Reading a nanobody interface, one mutant at a time

The target, a DUF4242 domain-containing protein from Actinophytocola sp. (possibly one domain of it): MREAARYVSVGQVIRSYLVECYWPGVTTAAYAETVDRVAATALPADGGVRFLGSLLVPVDEVVFYRFSGQSRTDVERACTAAELPFQRVLEYVTTAPTPHPA

The starting nanobody: QVQLQESGGGLVQAGGSLRLSCAASAAISDFLVYGWYRQAPGKERAAAAAASGGGYTSAADSVKGRFTISRDNAKNTVYLQMNSLKPEDTAVYYCAAALRSNPARDYWGQGTQVTVSS

Structure prediction before any mutation:
């Protein structure tokens, strides 16, 4: 299955992205500060990039920042504006469980 | 559900100042992000200024140095201080926010009109 999960806005396709950041020596304080900067700087807007939160994986010393947007390029631009270095930007898909009638 | 209500819009002469307020039904620290967006006639809605729940702030290049976002945690209120206003700042201004607990959901106010006359 290769269909991307999407959230439709007016006349646009919204896709989901993970921004992978390898971060040796990451601390909780540095991580929290970076999350605040990304949240305030990666400005969403109608059809733009939206920061959805992040995941720190302490064992791997990697942070994944979750975004939605119309394109990978838009997400990369938002990361650059937030001074967020990254290794790669990956589109991902999710599926929601279908409600099961009782 | 979060309710947001703007106030403080109005008519002001170019070069003047105006402060918008946005009363929230939730603590500002519970927001992942909050901010002010504006929509001028015939244009798409665009961000003017934003802040994280932790207090980091940003502003669009077109208003940087003139607009300042701030908050009062005790009153659950967000502000936009607008200085050195220009006719091109004329727009409907919206307060918007997303909660840390559900960052995919936007909450929006009804908007307040700001008109800057020459």

The site combines a helix, carrying target Glu33, Asp36, Arg37, Ala39 and Ala40, with a strand carrying target Arg50, Phe51 and Leu52. The binder's CDR1 and CDR2 loops lie mainly against the helix, and CDR3 meets the strand. All structures and effects on binding here come from computation, with nothing measured in the laboratory.

Numbering is sequential along each chain, not by an antibody scheme, and residues belong to the binder unless marked as the target's. Each mutant is made from, and compared with, the parent sequence, meaning the best design so far.

Problem. Ile28 in CDR1 has no lasting contact, while in CDR3 Ala104 grazes target Leu52 and Asp106 forms a salt bridge with target Arg50. What follows from p.Ile28Val, p.Ala104Ser and p.Asp106Leu?

Solution. The mutant is expected to be a much weaker binder and is set aside. It cannot be placed reliably on the target, so no contacts reveal which substitution is responsible.

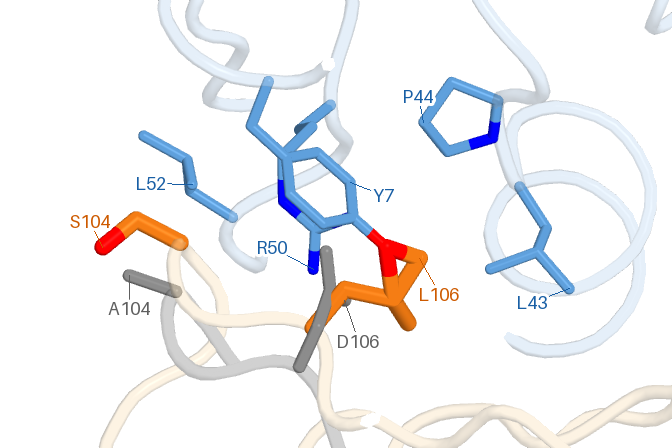
Substitutions p.Asp106Leu and p.Ala104Ser, with old side chains gray, new ones orange, and target residues including Arg50 and Leu52 blue. Dashes in these pictures mark polar contacts in a single prediction; the text goes by what most predictions agree on, which may be fewer bonds.

Problem. Pro103 in CDR3 rests on target Leu52 and makes a backbone hydrogen bond to target Arg50. How does p.Pro103Glu fare?

Solution. It is expected to be a weaker binder, so proline stays. Glu103 finds no stable partner and the binder shifts, although Ser52 gains a hydrogen bond to target Asp36. A compact, nonpolar ring probably suits this strand better than a flexible, charged chain.

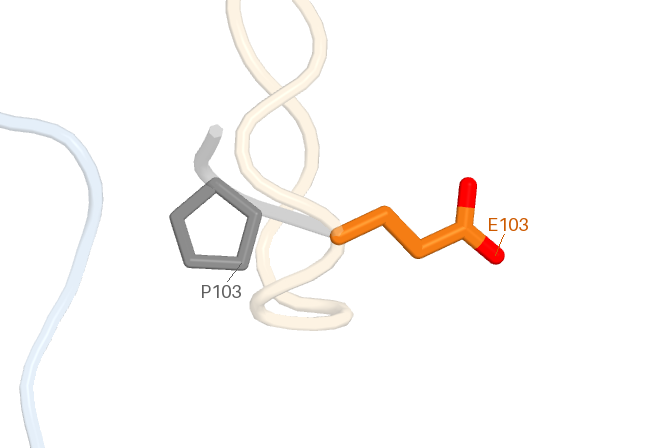
Substitution p.Pro103Glu, with the old binder overlaid on the new pose and no target residue near enough to draw.

Problem. Leu32 in CDR1 lies against target Ala39 and Phe51. In CDR2, Gly53 has no regular contact and Gly54 just reaches target Asp36. What do p.Leu32Ile, p.Gly53Ser and p.Gly54Ser do together?

Solution. This mutant is expected to be a stronger binder and becomes the parent sequence. Ile32 sits against target Asp36 and Ala39, Ser54 hydrogen-bonds to target Asp36, and Pro103 gains contact with target Phe51. Ser53 stays out of the interface. A small hydroxyl group is a plausible match for the target's carboxylate, but the gain cannot be assigned to one substitution.

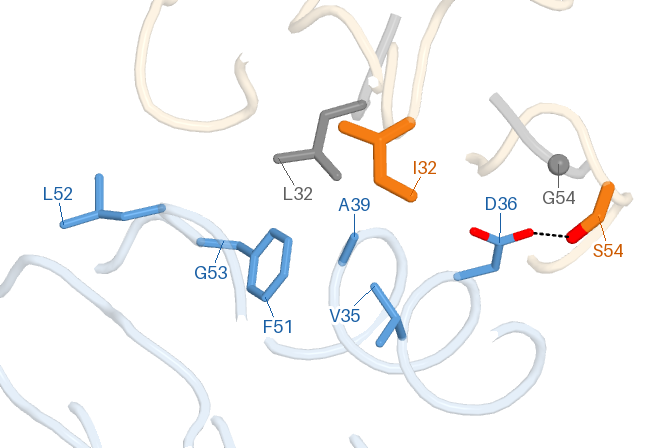
Substitutions p.Leu32Ile and p.Gly54Ser with target Asp36, Ala39 and Phe51.

Problem. Pro103 now lies along target Phe51, Leu52 and Gly53. What is the effect of p.Pro103Trp?

Solution. A much weaker binder is expected, with no dependable pose, and proline is retained. Tryptophan may be too bulky for such a close approach, and it cannot restrain the loop's backbone as proline does.

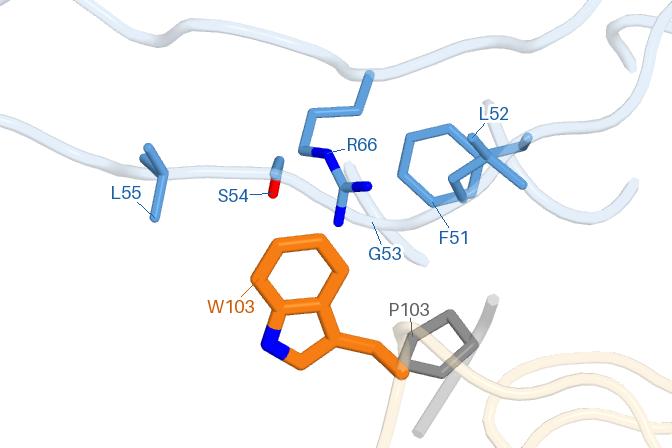
Substitution p.Pro103Trp with target Phe51, Leu52 and Gly53.

Problem. Asp106 both leans on target Arg50 and pairs with its charge. What happens with p.Asp106Ser?

Solution. The mutant is expected to be a much weaker binder and is dropped. Its placement is uncertain, but serine may be too small to maintain useful contact with the arginine.

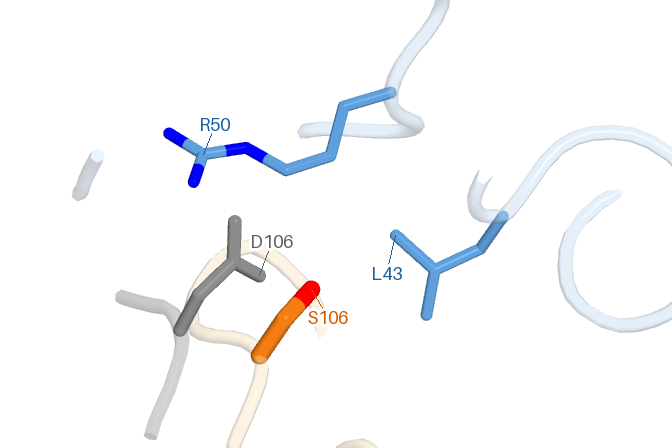
Substitution p.Asp106Ser with target Leu43 and Arg50.

Problem. In CDR2, Tyr56 covers target Glu33, Asp36 and Arg37, hydrogen-bonding to the glutamate. Thr57 brushes target Thr41, while Ser58 rests on that residue and hydrogen-bonds to the backbone of target Ala40. How does a mutant with p.Tyr56Gly, p.Thr57Ser and p.Ser58Asn compare?

Solution. It is expected to be a far weaker binder, and the parent sequence stands. No reliable complex emerges. Removing the ring plausibly costs packing along the helix, though the other substitutions may contribute.

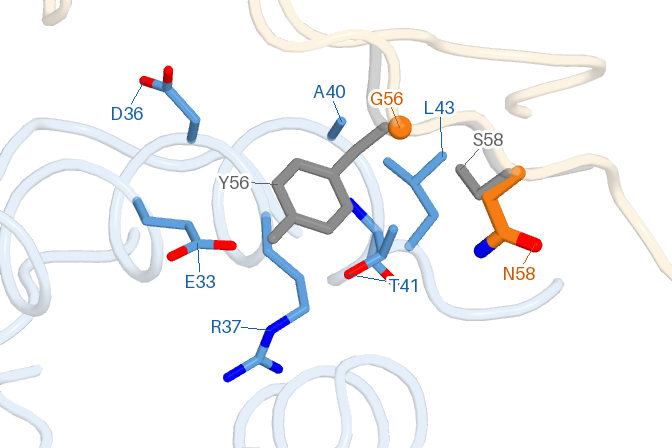
Substitutions p.Ser58Asn and p.Tyr56Gly, overlaid on the earlier pose, with target Glu33, Arg37, Ala40 and Thr41.

Problem. Arg105 in CDR3 makes no consistent contact with the target. What does p.Arg105Tyr bring?

Solution. The result is expected to be a stronger binder, and Tyr105 is carried forward. It only skims target Arg50, Pro99 and His100, so the contacts do not explain the gain well. Removing a positive charge near target Arg50 may help.

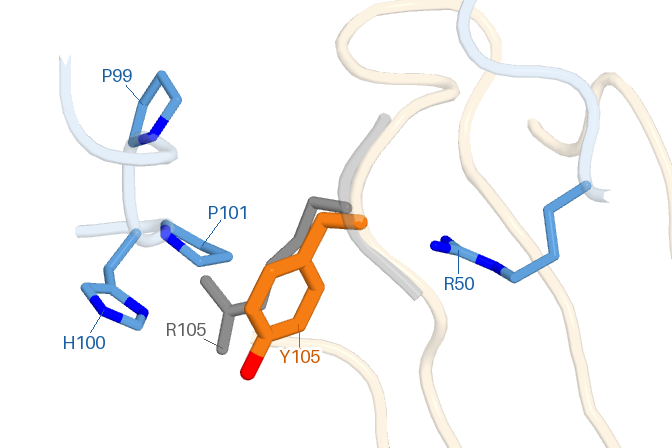
Substitution p.Arg105Tyr with target Arg50, Pro99, His100 and Pro101.

Problem. Val33 in CDR1 touches target Ala39, and Ser58 still engages target Ala40 and Thr41. What comes of p.Val33Glu with p.Ser58Ile?

Solution. This pair is expected to give a much weaker binder and is not kept. The pose is unresolved. Placing a charge against alanine and removing a hydrogen-bonding hydroxyl could each be costly.

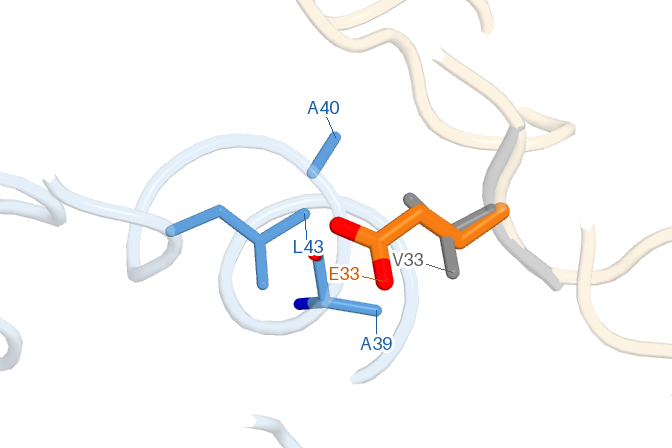
Substitution p.Val33Glu, overlaid on the earlier pose, with target Ala39, Ala40 and Leu43.

Problem. Ala51 in CDR2 grazes target Ala40, and Ser54 nestles against target Asp36 with a hydrogen bond. How do p.Ala51Leu and p.Ser54Asp fare?

Solution. The mutant is expected to be a far weaker binder, lacks a trustworthy pose, and is discarded. Asp54 may repel the target's aspartate, and the larger Leu51 may crowd the loop.

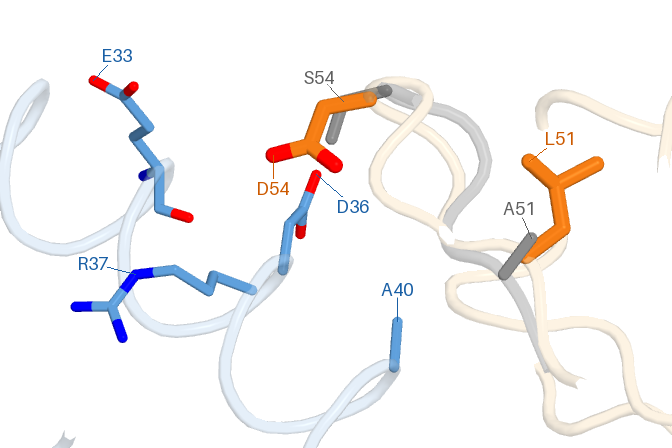
Substitutions p.Ser54Asp and p.Ala51Leu, overlaid on the earlier pose, with target Asp36 and Ala40.

Problem. With Ser54 hydrogen-bonded to target Asp36, what does p.Ser54Lys do?

Solution. A much weaker binder is expected, so serine remains. Lys54 touches target Asp36, but the hydrogen bond is lost, no salt bridge replaces it, and the binder moves. Small size and fit seem to matter more here than opposite charge.

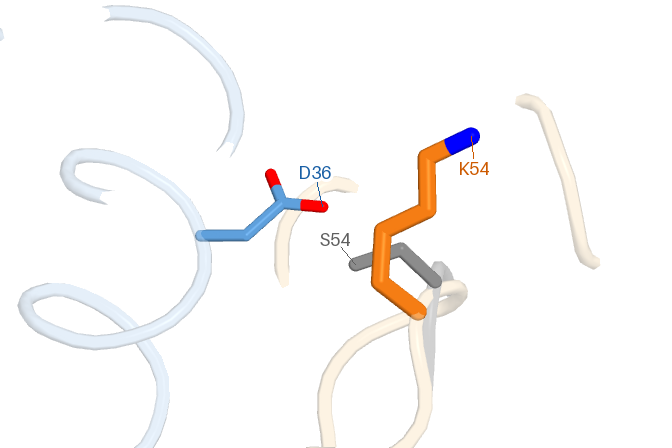
Substitution p.Ser54Lys with target Asp36.

Problem. Ile32 contacts target Asp36 and Ala39, while Arg100 in CDR3 forms a salt bridge with that same aspartate. What follows from p.Ile32Leu and p.Arg100Leu?

Solution. This mutant is expected to be a much weaker binder, has no settled position, and is left behind. Losing the salt bridge is a likely cause, although the return to Leu32 cannot be excluded.

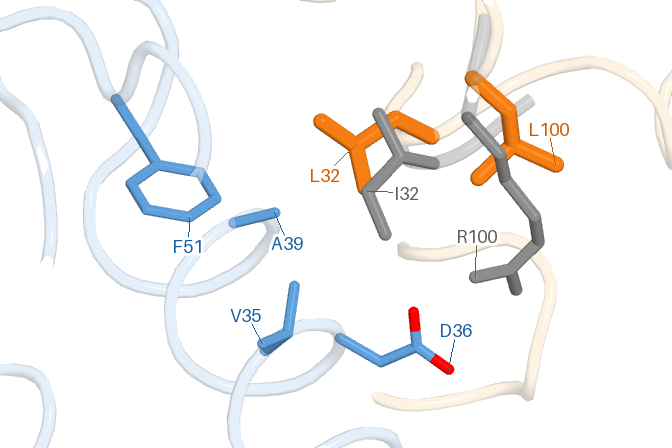
Substitutions p.Ile32Leu and p.Arg100Leu with target Val35, Asp36, Ala39 and Phe51.

Problem. Ala51 lightly touches target Ala40, Tyr56 spans target Glu33, Asp36 and Arg37, and Pro103 meets target Phe51 and Gly53. What happens with p.Ala51Pro, p.Tyr56Trp and p.Pro103Leu?

Solution. The combination is expected to be a far weaker binder, and none of it is kept. No pose can be trusted. Adding one proline and removing another could reshape both loops, while tryptophan lacks the tyrosine hydroxyl.

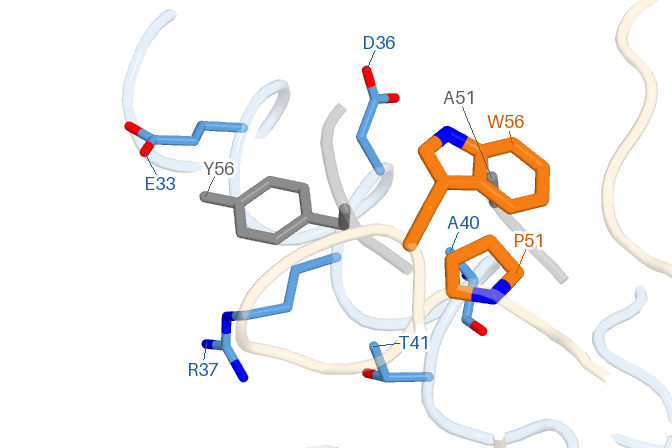
Substitutions p.Tyr56Trp and p.Ala51Pro, overlaid on the earlier pose, with target Glu33, Asp36, Arg37 and Ala40.

Problem. Ser52 in CDR2 sits against target Asp36. How does p.Ser52Asp compare?

Solution. It is expected to be a much weaker binder, so Ser52 stays. The complex is too uncertain to inspect, but repulsion between neighbouring carboxylates is a reasonable inference, perhaps compounded by the added bulk.

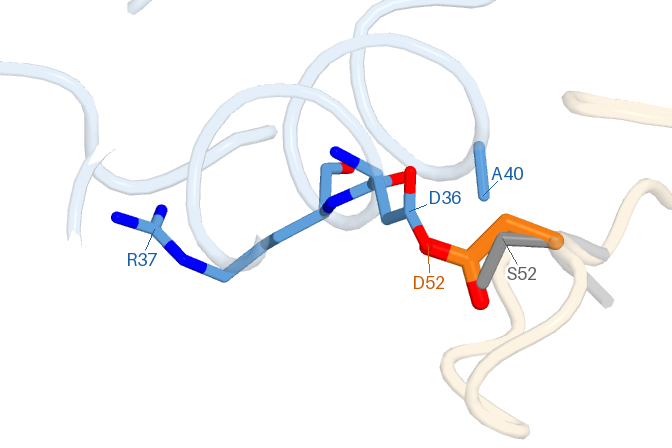
Substitution p.Ser52Asp, overlaid on the earlier pose, with target Asp36, Arg37 and Ala40.

Problem. Ile32 and Ser52 both touch target Asp36, and Ile32 also meets target Ala39. What is the effect of p.Ile32Leu with p.Ser52Thr?

Solution. A far weaker binder is expected, leaving the parent sequence unchanged. In a shifted pose, Leu32 meets target Val35, Ala39 and Phe51, and Thr52 meets target Asp36, Ala39 and Ala40. Ala50 gains contact with target Leu43, Tyr56 trades packing against target Glu33 for target Ala40, and Ser58 loses target Thr41. These modest changes in shape may push CDR2 out of its preferred fit, at a cost the new contacts do not repay.

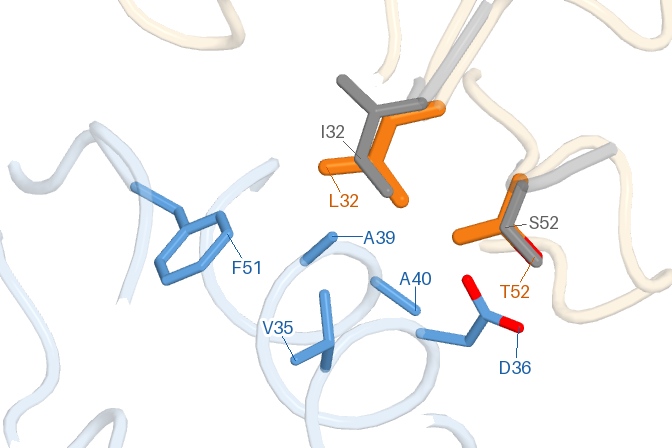
Substitutions p.Ile32Leu and p.Ser52Thr with target Val35, Asp36, Ala39, Ala40 and Phe51.

Problem. Ile32 rests on target Asp36 and Ala39, Tyr56 on target Glu33, Asp36 and Arg37, and Ala104 on target Leu52. What do p.Ile32Tyr, p.Tyr56Trp and p.Ala104Phe bring?

Solution. The mutant is expected to be a much weaker binder and is set aside. It cannot be positioned reliably. Larger aromatic groups may overfill an already close interface, though their separate effects are unknown.

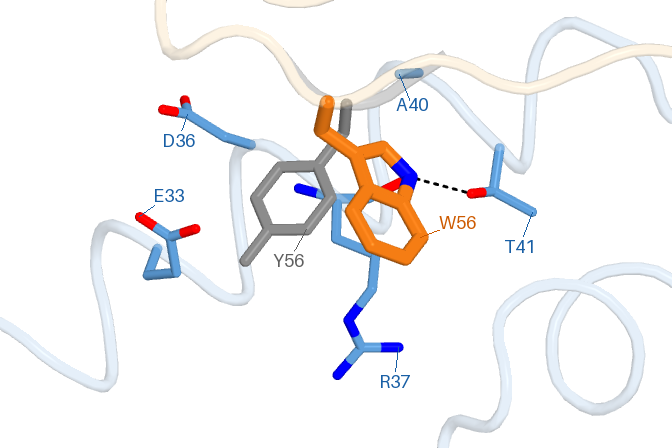
Substitution p.Tyr56Trp with target Glu33, Asp36 and Arg37.

Problem. Asn102 in CDR3 has no lasting contact, and Asp106 forms its salt bridge with target Arg50. What comes of p.Asn102Asp and p.Asp106Leu?

Solution. This mutant is expected to be a stronger binder and becomes the parent sequence. Leu106 lies against target Arg50, while Asp102 has no steady partner. The salt bridge is thus dispensable in this setting, perhaps because arginine also offers a hydrocarbon stem to pack against. Neither substitution can take sole credit, and the earlier poor result with Leu106 suggests that accompanying residues matter.

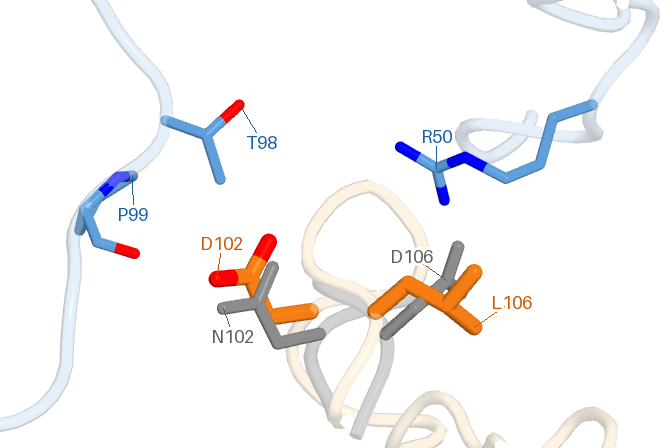
Substitutions p.Asp106Leu and p.Asn102Asp with target Arg50, Thr98 and Pro99.

Problem. Tyr56 lies across target Glu33, Asp36 and Arg37, with a hydrogen bond to the glutamate. What does p.Tyr56Ser do?

Solution. The result is expected to be a much weaker binder, so tyrosine is retained. Ser56 touches only target Arg37. A hydroxyl alone seems insufficient without the ring that supplies reach and packing surface.

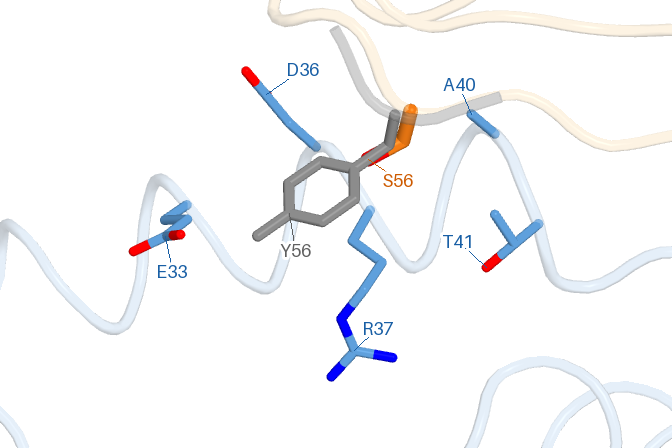
Substitution p.Tyr56Ser with target Glu33, Asp36 and Arg37.

Problem. Leu106 leans on target Arg50. How does p.Leu106Gln fare?

Solution. It is expected to be about as strong a binder as the parent sequence, which keeps its leucine. Gln106 preserves the packing and adds a hydrogen bond to target Arg50. That bond may merely repay the cost of drawing a polar group out of water.

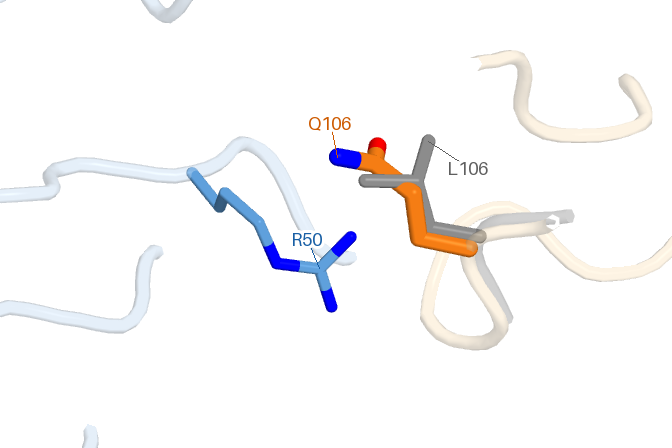
Substitution p.Leu106Gln with target Arg50.

The best design overall is: QVQLQESGGGLVQAGGSLRLSCAASAAISDFIVYGWYRQAPGKERAAAAAASSSGYTSAADSVKGRFTISRDNAKNTVYLQMNSLKPEDTAVYYCAAALRSDPAYLYWGQGTQVTVSS

It carries p.Leu32Ile, p.Gly53Ser, p.Gly54Ser, p.Asn102Asp, p.Arg105Tyr and p.Asp106Leu. Its interface is modelled with confidence, and it is expected to be a much stronger binder than the starting nanobody.

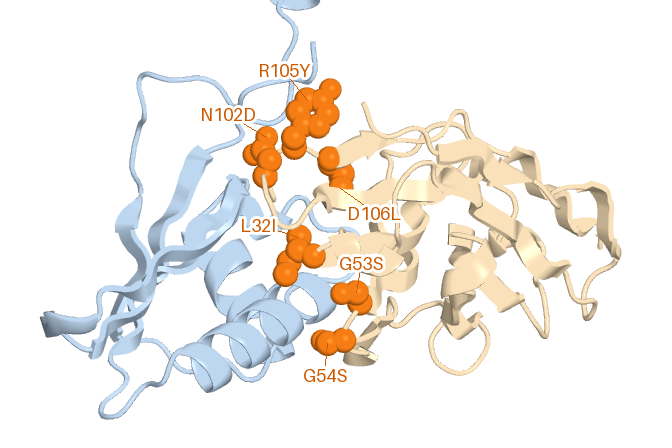
The final complex, with the target pale blue, the binder pale orange, and side chains that differ from the start as orange spheres.

What does this target want from a binder? Along the helix, the predictions favor surrounding target Asp36 with small, neutral serines at 52 and 54 and a salt bridge from Arg100. They favor aliphatic Ile32 and Val33 over target Ala39, Tyr56 reaching to target Glu33, and Ser58 bonding to the backbone of target Ala40. Of these, only positions 52, 54 and 56 are tested by single substitutions.

Along the strand, the predictions favor proline at 103 and a side chain at 106 large enough to lie against target Arg50, with leucine and glutamine about equal. Ala104 adds backbone hydrogen bonds to target Arg50 and Leu52. Tyrosine is preferred to arginine at 105, where it ends up against target Pro101, and framework Glu44 makes an untested hydrogen bond to target Gln12.

The predictions disfavor aspartate at 52, lysine at 54, serine at 56 or 106, and glutamate or tryptophan at 103. The combined mutants also suggest caution with acidic side chains at 33 or 54, and with extra bulk where the loops already fit closely.